# Design review: a minibinder against a winged helix-turn-helix regulator

The target is a winged helix-turn-helix transcriptional regulator from Gammaproteobacteria.

Target sequence: MTDSTLQTKNTASKAKSRVAPCFALSLRKANRVLTQFYDRDMSPHGIKITQFAILRAVYYLGEATNRSLQNVLVLDQTTLSRNLKPLLRDGYLETRPGRDKREKVLQLTAAGKQLFHAAAEDWQQTQSDLKALLGDELIAQLLTVGDAIVDLKDTSS

Starting binder: QEDEYEISEDDLVYFMRLYRRMGKAVAAAEESGDEAAEELRRTYERMRRRARDLVEQYERQRAQ

Computed backbone of the complex, before any changes:
């Protein structure tokens, strides 16, 4: 006999409470605090963590389209456009026609590569600091939960 | 050029996660007949070649 009935009783006791934790709110709070940690270390570079993530993705991809960045970073078009605009304006990214003339391709400029490498050093320190504060097991759980939730995206279309 | 920045094991893991995500996007686009499917397929093939280059760079850096 599985313990599902007894677990349902215990879960139902908590579920009847109007103070049960909201999964979405809990994740939003965690993300806001983590973002503050990263943005503080990105601040000397004049960028935020989302912009660093874009630079990093383009660096490893070599070149990217808007559609490819939306997919690999799980960003909607509005959020991507808002974050790309300063990177293009400040000369860290540039566009060129792709192999298909209708395709616009993003790539890092020399200045963008320099910025990415400099910011990556501070990003690596922030990664190490968070591992020390939270411990390897919580960090591994964070990554596992994040991947599982992101994978839900592919089941809703 | 690819050697100006040391490629770590964590960097390879990061790239492979991007690669996996793109593969899922391609599969979904092809199954649904999305007009973007061919563009995403080209990106996915480029990422496969890039993955090979990054692994070779990593191994070359470790051999030195």
């Amino acid at each position: 006999m599985t313990d599902s009935t007894l677990q349902t009783k215990n879960t139902a006791s908590k579920a009847k409470s109007r103070v049960a934790p909201c999964f979405a709110l809990s994740l939003r709070k965690a993300n806001r605090v983590l973002t503050q940690f990263y943005d503080r270390d990105m601040s000397p570079h004049g960028i935020k963590i989302t912009q660093f993530a874009i630079l990093r993705a383009v660096y490893y991809l070599g070149e990217a389209t808007n559609r490819s960045l939306q997919n690999v970073l799980v960003l909607d078009q509005t959020t991507l456009s808002r974050n790309l605009k300063p990177l293009l304006r400040d000369g860290y990214l540039e566009t060129r026609p792709g192999r298909d003339k209708r395709e616009k391709v993003l790539q890092l400029t020399a200045a963008g590569k320099q910025l990415f490498h400099a910011a990556a050093e501070d990003w690596q320190q922030t990664q190490s600091d968070l591992k020390a504060l939270l411990g390897d097991e919580l960090i591994a759980q964070l990554l596992t939960v994040g991947d599982a939730i992101v994978d839900l995206k592919d089941t809703s279309s | 050029q690819e050697d100006e920045y040391e490629i770590s094991e964590d960097d390879l893991v990061y790239f492979m996660r991007l690669y996996r995500r793109m593969g899922k996007a391609v599969a979904a686009a092809e199954e649904s007949g999305d007009e973007a499917a061919e563009e995403l397929r080209r990106t996915y093939e480029r990422m496969r070649r890039r993955a090979r280059d990054l692994v070779e760079q990593y191994e070359r850096q470790r051999a030195q």

No experiments stand behind these structures or binding outcomes; all are computed predictions.

## Helix 1 around target Tyr60 and Val72

Variant D11Y shows a loss in predicted affinity. Binder Asp11 hydrogen-bonds to target Tyr60 and rests against it, whereas with tyrosine the binder cannot be placed reliably. The site may need a small hydrogen-bond acceptor, though there are no dependable new contacts to confirm this. The starting design remains the parent.

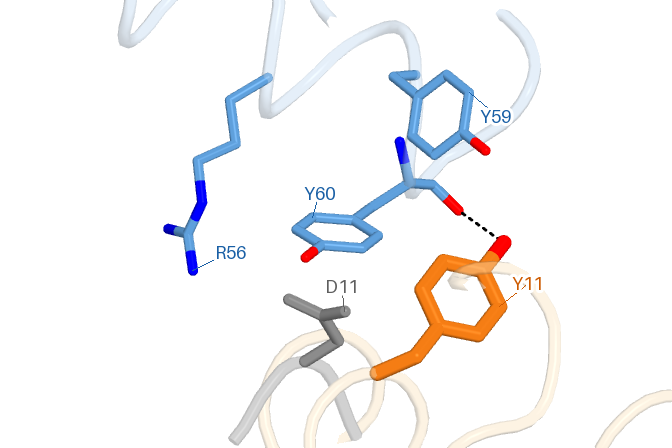
D11Y beside target Arg56, Tyr59 and Tyr60, with the old side chain gray, the new one orange and target residues blue. These views use one predicted model apiece and draw its polar contacts as dashes; only those that persist from model to model count as bonds in the text.

The M22Q variant's predicted affinity seems about the same as the parent's. Binder Met22 lies against target Ser68 and Val72; glutamine only grazes these and Asn71. Binder Arg42 also loses its salt bridge to target Glu103, apparently at little cost. Met22 stays.

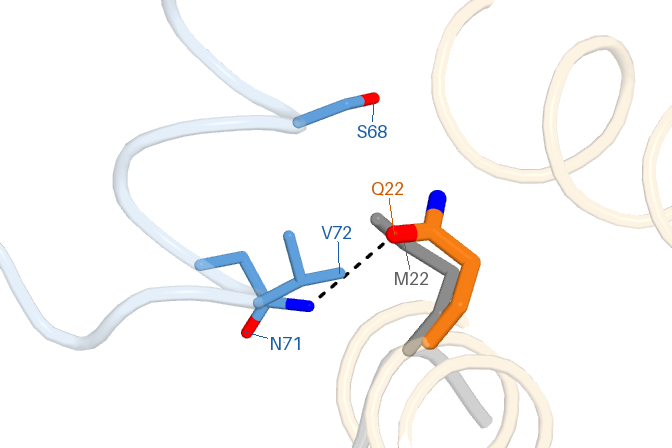
M22Q with target Ser68, Asn71 and Val72.

My read of the prediction for D10E is probably no real difference. Neither acid holds a lasting contact with the target, so the extra length has no evident use. The parent is unchanged.

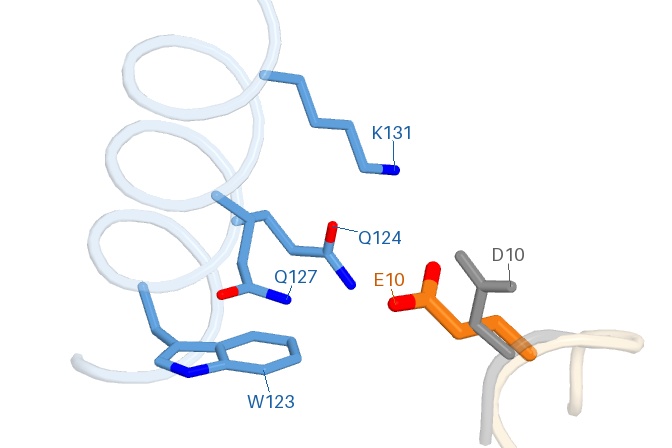
D10E with target Trp123, Gln124, Gln127 and Lys131.

## Helix 2 along target Leu61 to Arg67

What R46Y does is boost predicted binding by a large margin. Binder Arg46 forms a salt bridge with target Glu63; tyrosine still leans on that loop residue and hydrogen-bonds to the backbone of target Leu61. Elsewhere, binder Tyr14 gains a hydrogen bond to the backbone of target Ala57, and binder Leu18 meets the same alanine. Binder Glu39 trades its hydrogen bond to target Thr65 for a salt bridge with Arg67. A rigid ring with a hydroxyl may seat both helices better than flexible arginine. This variant becomes the parent.

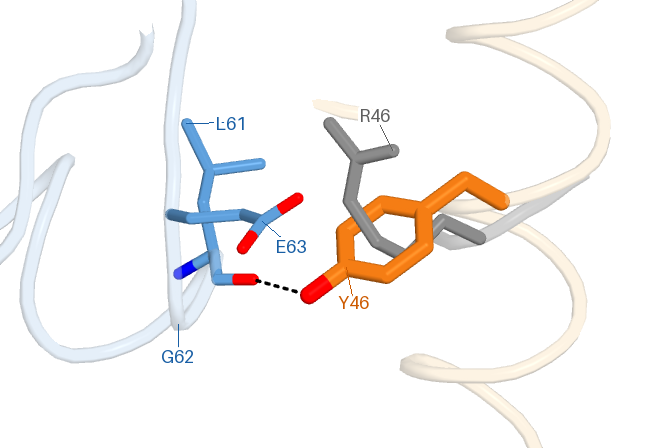
R46Y with target Leu61, Gly62 and Glu63.

When Y5F, R17H, E31G and Y46E enter the parent together, modelled binding is greatly weakened. Binder Glu46 gives up the backbone hydrogen bond and puts negative charge beside target Glu63. On helix 1, His17 only brushes target Asp147, where arginine makes a salt bridge. Binder loop residue 5 touches target His117 either way, and binder position 31 has no stable contact. Positions 46 and 17 are the likeliest causes, though neither is isolated. The set is discarded.

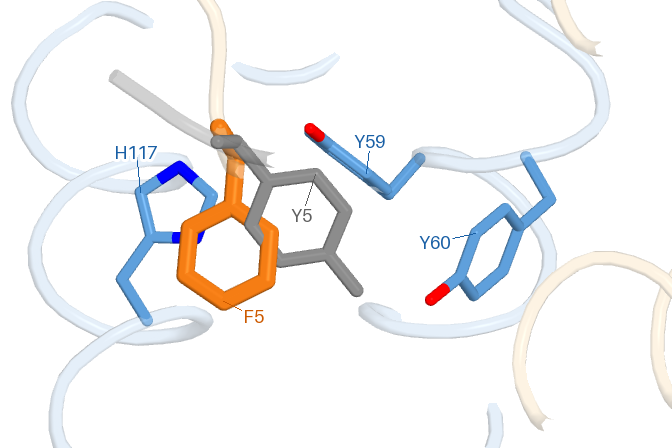
Y5F with target Tyr59, Tyr60 and His117.

Variant L40D brings a gain in computed affinity. Binder Leu40 lies against target Arg67; aspartate keeps that contact and adds a salt bridge, while binder Glu39 loses its own bridge to that arginine. Binder Met47 also reaches target Val72. Position 40 may be the better place from which to pair with the arginine's charge. Asp40 is carried forward.

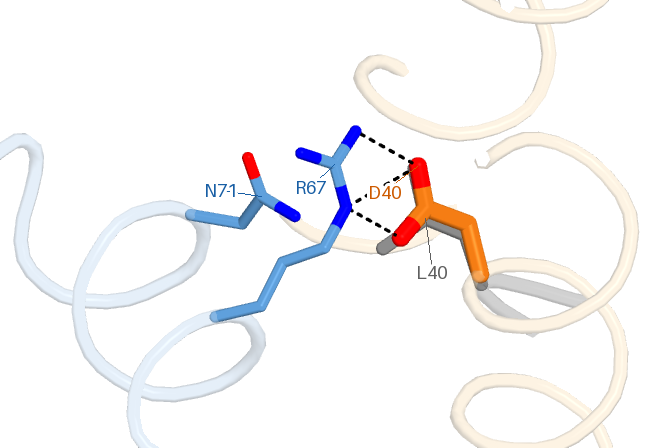
L40D with target Arg67 and Asn71.

## The faces of both helices

With Y14I, L18Q, A36F and Y46R, predicted affinity appears lower than the parent's. Binder Ile14 keeps target Arg56 and reaches Trp123, but lacks tyrosine's contact with Tyr60 and its bond to the Ala57 backbone. Binder Gln18 retains target Val72 but loses Ala57, while binder residue 36 touches target Arg67 as before. Binder Arg46 only skims target Leu61 and Glu63. Lost backbone hydrogen bonds plausibly contribute, but blame cannot be divided. None of these mutations is kept.

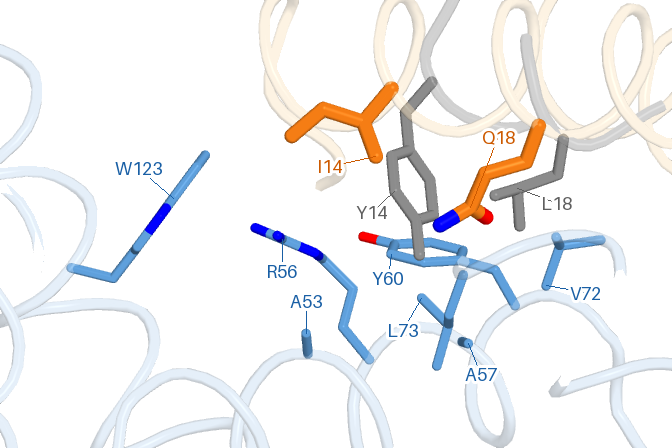
Y14I and L18Q with target Arg56, Ala57, Tyr60, Val72 and Trp123.

I read A28R as probably making no real difference to predicted affinity. Binder Ala28, on helix 1, has no regular partner; arginine pairs with target Asp154 but presses against the like-charged Lys153. Binder Arg21 meanwhile loses its bridges to target Asp151 and Asp154, so gains and losses may cancel. Ala28 stays.

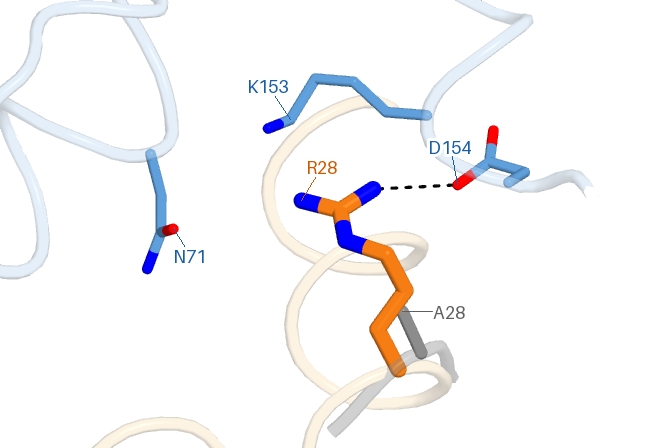
A28R with target Asn71, Lys153 and Asp154.

Together, E39R, Y46H, R50M and L54Y sharply reduce predicted binding. In the parent's helix 2, Tyr46 bonds to the backbone of target Leu61, and Arg50 to those of target Tyr60 and Leu61. Binder Glu39 sits near target Glu103, and binder Leu54 grazes target Tyr60. The variant has no trustworthy placement, so disruption of those bonds is only a possible explanation. The parent stands.

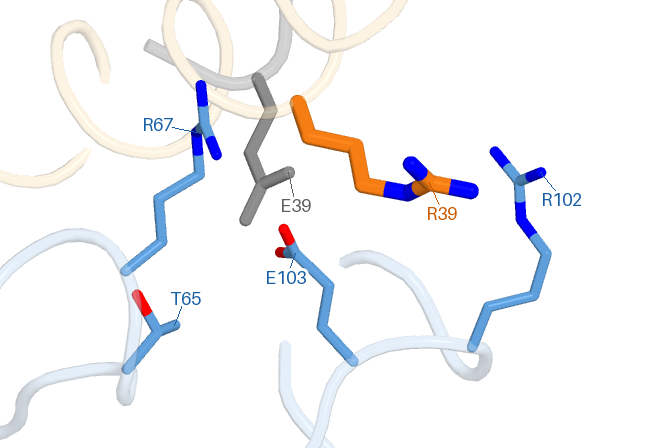
E39R with target Thr65, Arg67, Arg102 and Glu103.

When K24A, A25F, E39V and R50Y are introduced, computed binding is much weaker. Binder Ala24 loses the salt bridge to target Asp151, and binder Tyr50 loses arginine's hold on the target backbone. Binder Phe25 extends alanine's contact with target Asn71 to Arg67 and Ser68, and binder Val39 trades proximity to target Glu103 for Glu63, Thr65 and Val105. The binder shifts, parting its Asp11 from target Tyr60. The new packing seemingly cannot replace the polar anchors, and the set is dropped.

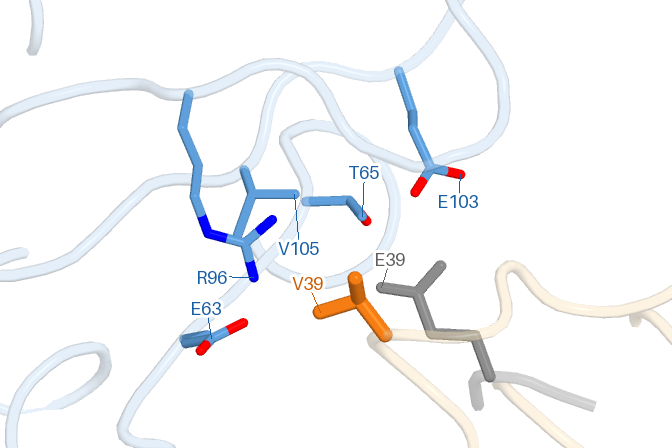
E39V with target Glu63, Thr65, Glu103 and Val105, the old binder overlaid on the new pose.

## The polar patch at target Thr65 and nearby loops

The variant combining Y5V, M22Q, A36Q and T43D gains predicted affinity. Where binder Thr43 hardly reaches target Ser68, aspartate settles against it and hydrogen-bonds to Thr65. Binder Gln22 replaces methionine's packing on target Asn71 and Val72 with a hydrogen bond to Asn71. Binder residue 5 moves from target His117 to Tyr59 and Tyr60, while binder residue 36 stays against target Arg67.

Binder Asp40 also gains a hydrogen bond to target Asn71, and binder Tyr46 one to the backbone of target Glu63. This richer polar network may explain the gain, but no single mutation earns the credit; M22Q alone is neutral in the starting design. All four pass into the parent.

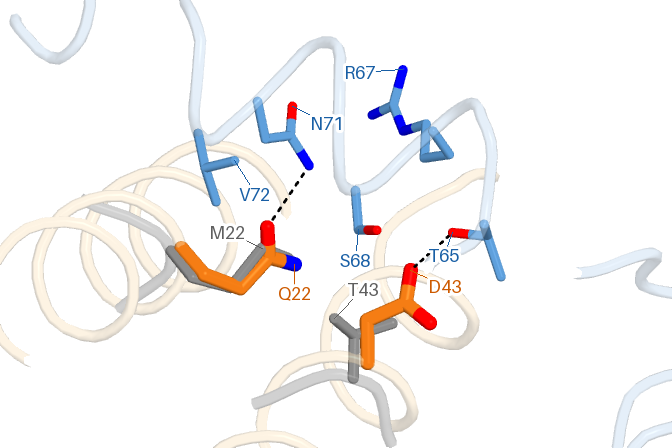
T43D and M22Q with target Thr65, Arg67, Ser68, Asn71 and Val72.

The R42Y variant's modelled affinity seems lower than the parent's. Binder Arg42, on helix 2, lightly touches target Asp100; tyrosine instead lies against target Arg102, and binder Asp43 loses its packing with target Thr65. A positive charge may better suit a loop carrying acids, though these contacts explain little. Arg42 stays.

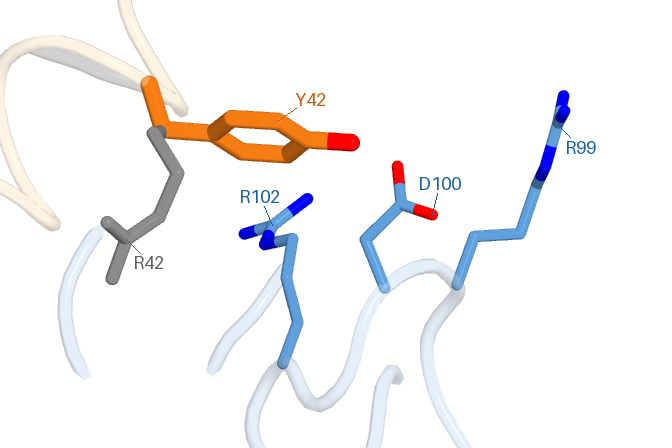
R42Y with target Arg99, Asp100 and Arg102.

My read on Y46R is a probable loss in predicted affinity. Binder Arg46 forms salt bridges with target Glu63 and Glu103 but surrenders tyrosine's bonds to the Leu61 and Glu63 backbone. Binder Tyr14 again loses its bond to target Ala57. This isolated reversal suggests that backbone recognition matters more here than charge pairing. Tyr46 is retained.

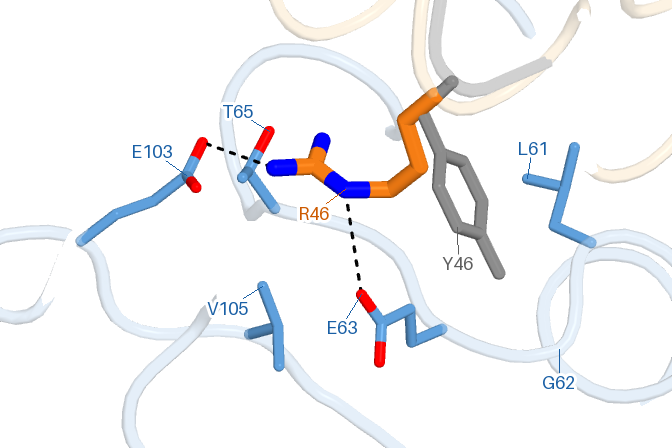
Y46R with target Leu61, Gly62, Glu63 and Glu103.

## The C-terminal part of helix 1

K24A basically leaves predicted binding as it was. Binder Lys24 bridges to target Asp151 and rests on Asp154; alanine just brushes the latter. The bridge looks dispensable, perhaps because binder Arg21 engages both acids. The parent keeps Lys24.

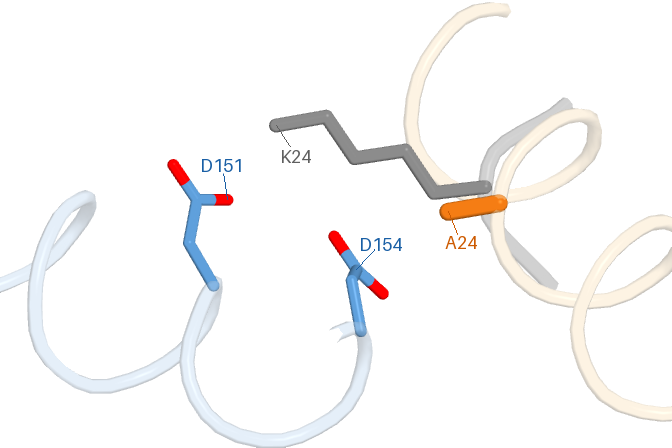
K24A with target Asp151 and Asp154.

When A28R is introduced into the current parent, expected binding is essentially unchanged. Unlike alanine, binder Arg28 reaches target Asp154, but it again sits beside Lys153 and binder Arg21 loses its bridge to that acid. One arginine apparently substitutes for another, and the mutation is not kept.

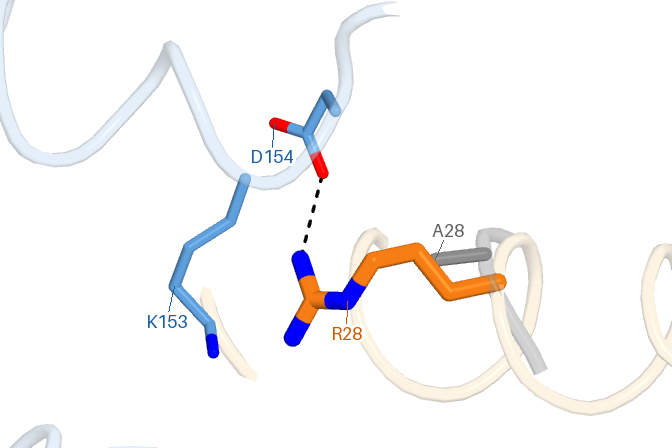
A28R with target Lys153 and Asp154.

Variant S32A shows no real change in predicted affinity. Neither serine nor alanine at this binder position stays in contact with the target, which fits the result. Ser32 remains.

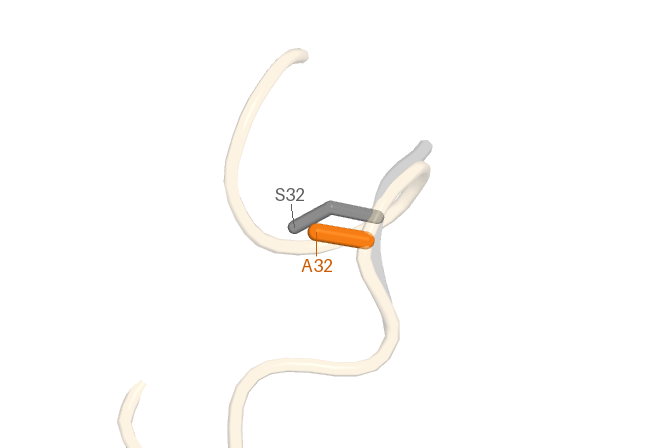
S32A, with no target residue near enough to draw.

## The whole interface

The best design carries Y5V, M22Q, A36Q, L40D, T43D and R46Y, and is predicted to bind far better than the start.

Final binder: QEDEVEISEDDLVYFMRLYRRQGKAVAAAEESGDEQAEEDRRDYEYMRRRARDLVEQYERQRAQ

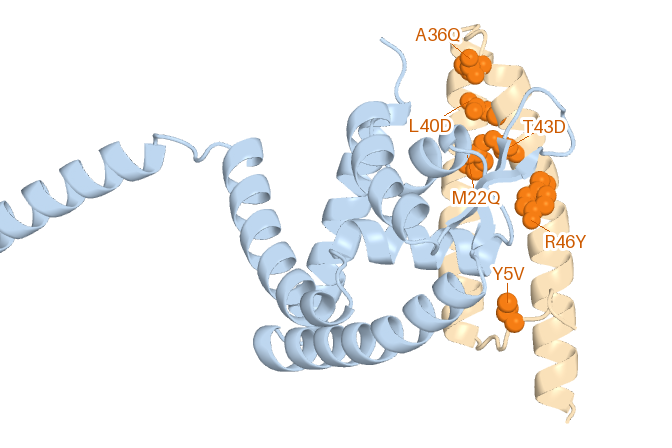
The final complex, with the target pale blue, the binder pale orange and side chains that differ from the start as orange spheres.

The predictions favor a binder that hydrogen-bonds to the target backbone between Ala57 and Glu63. Tyrosine at binder position 46 has the clearest support; binder Tyr14 and Arg50 bond to the same stretch, though they are only mutated in groups. Around them, binder Asp11 engages target Tyr60, while hydrophobic binder Phe15, Leu18 and Met47 cover target Ala57, Tyr60, Leu61 and Val72.

They also favor aspartate at binder position 40, facing target Arg67, and, as part of a set, binder Asp43 and Gln22 as polar partners for target Thr65 and Asn71. Binder Arg17 and Arg21 meet target Asp147, Asp151 and Asp154, and further positive charge at binder position 24 or 28 adds little.

The predictions argue against tyrosine at binder position 11 or 42, against exchanging Tyr46 for a charged residue even when salt bridges result, and, less directly, against trading backbone hydrogen bonds for extra packing.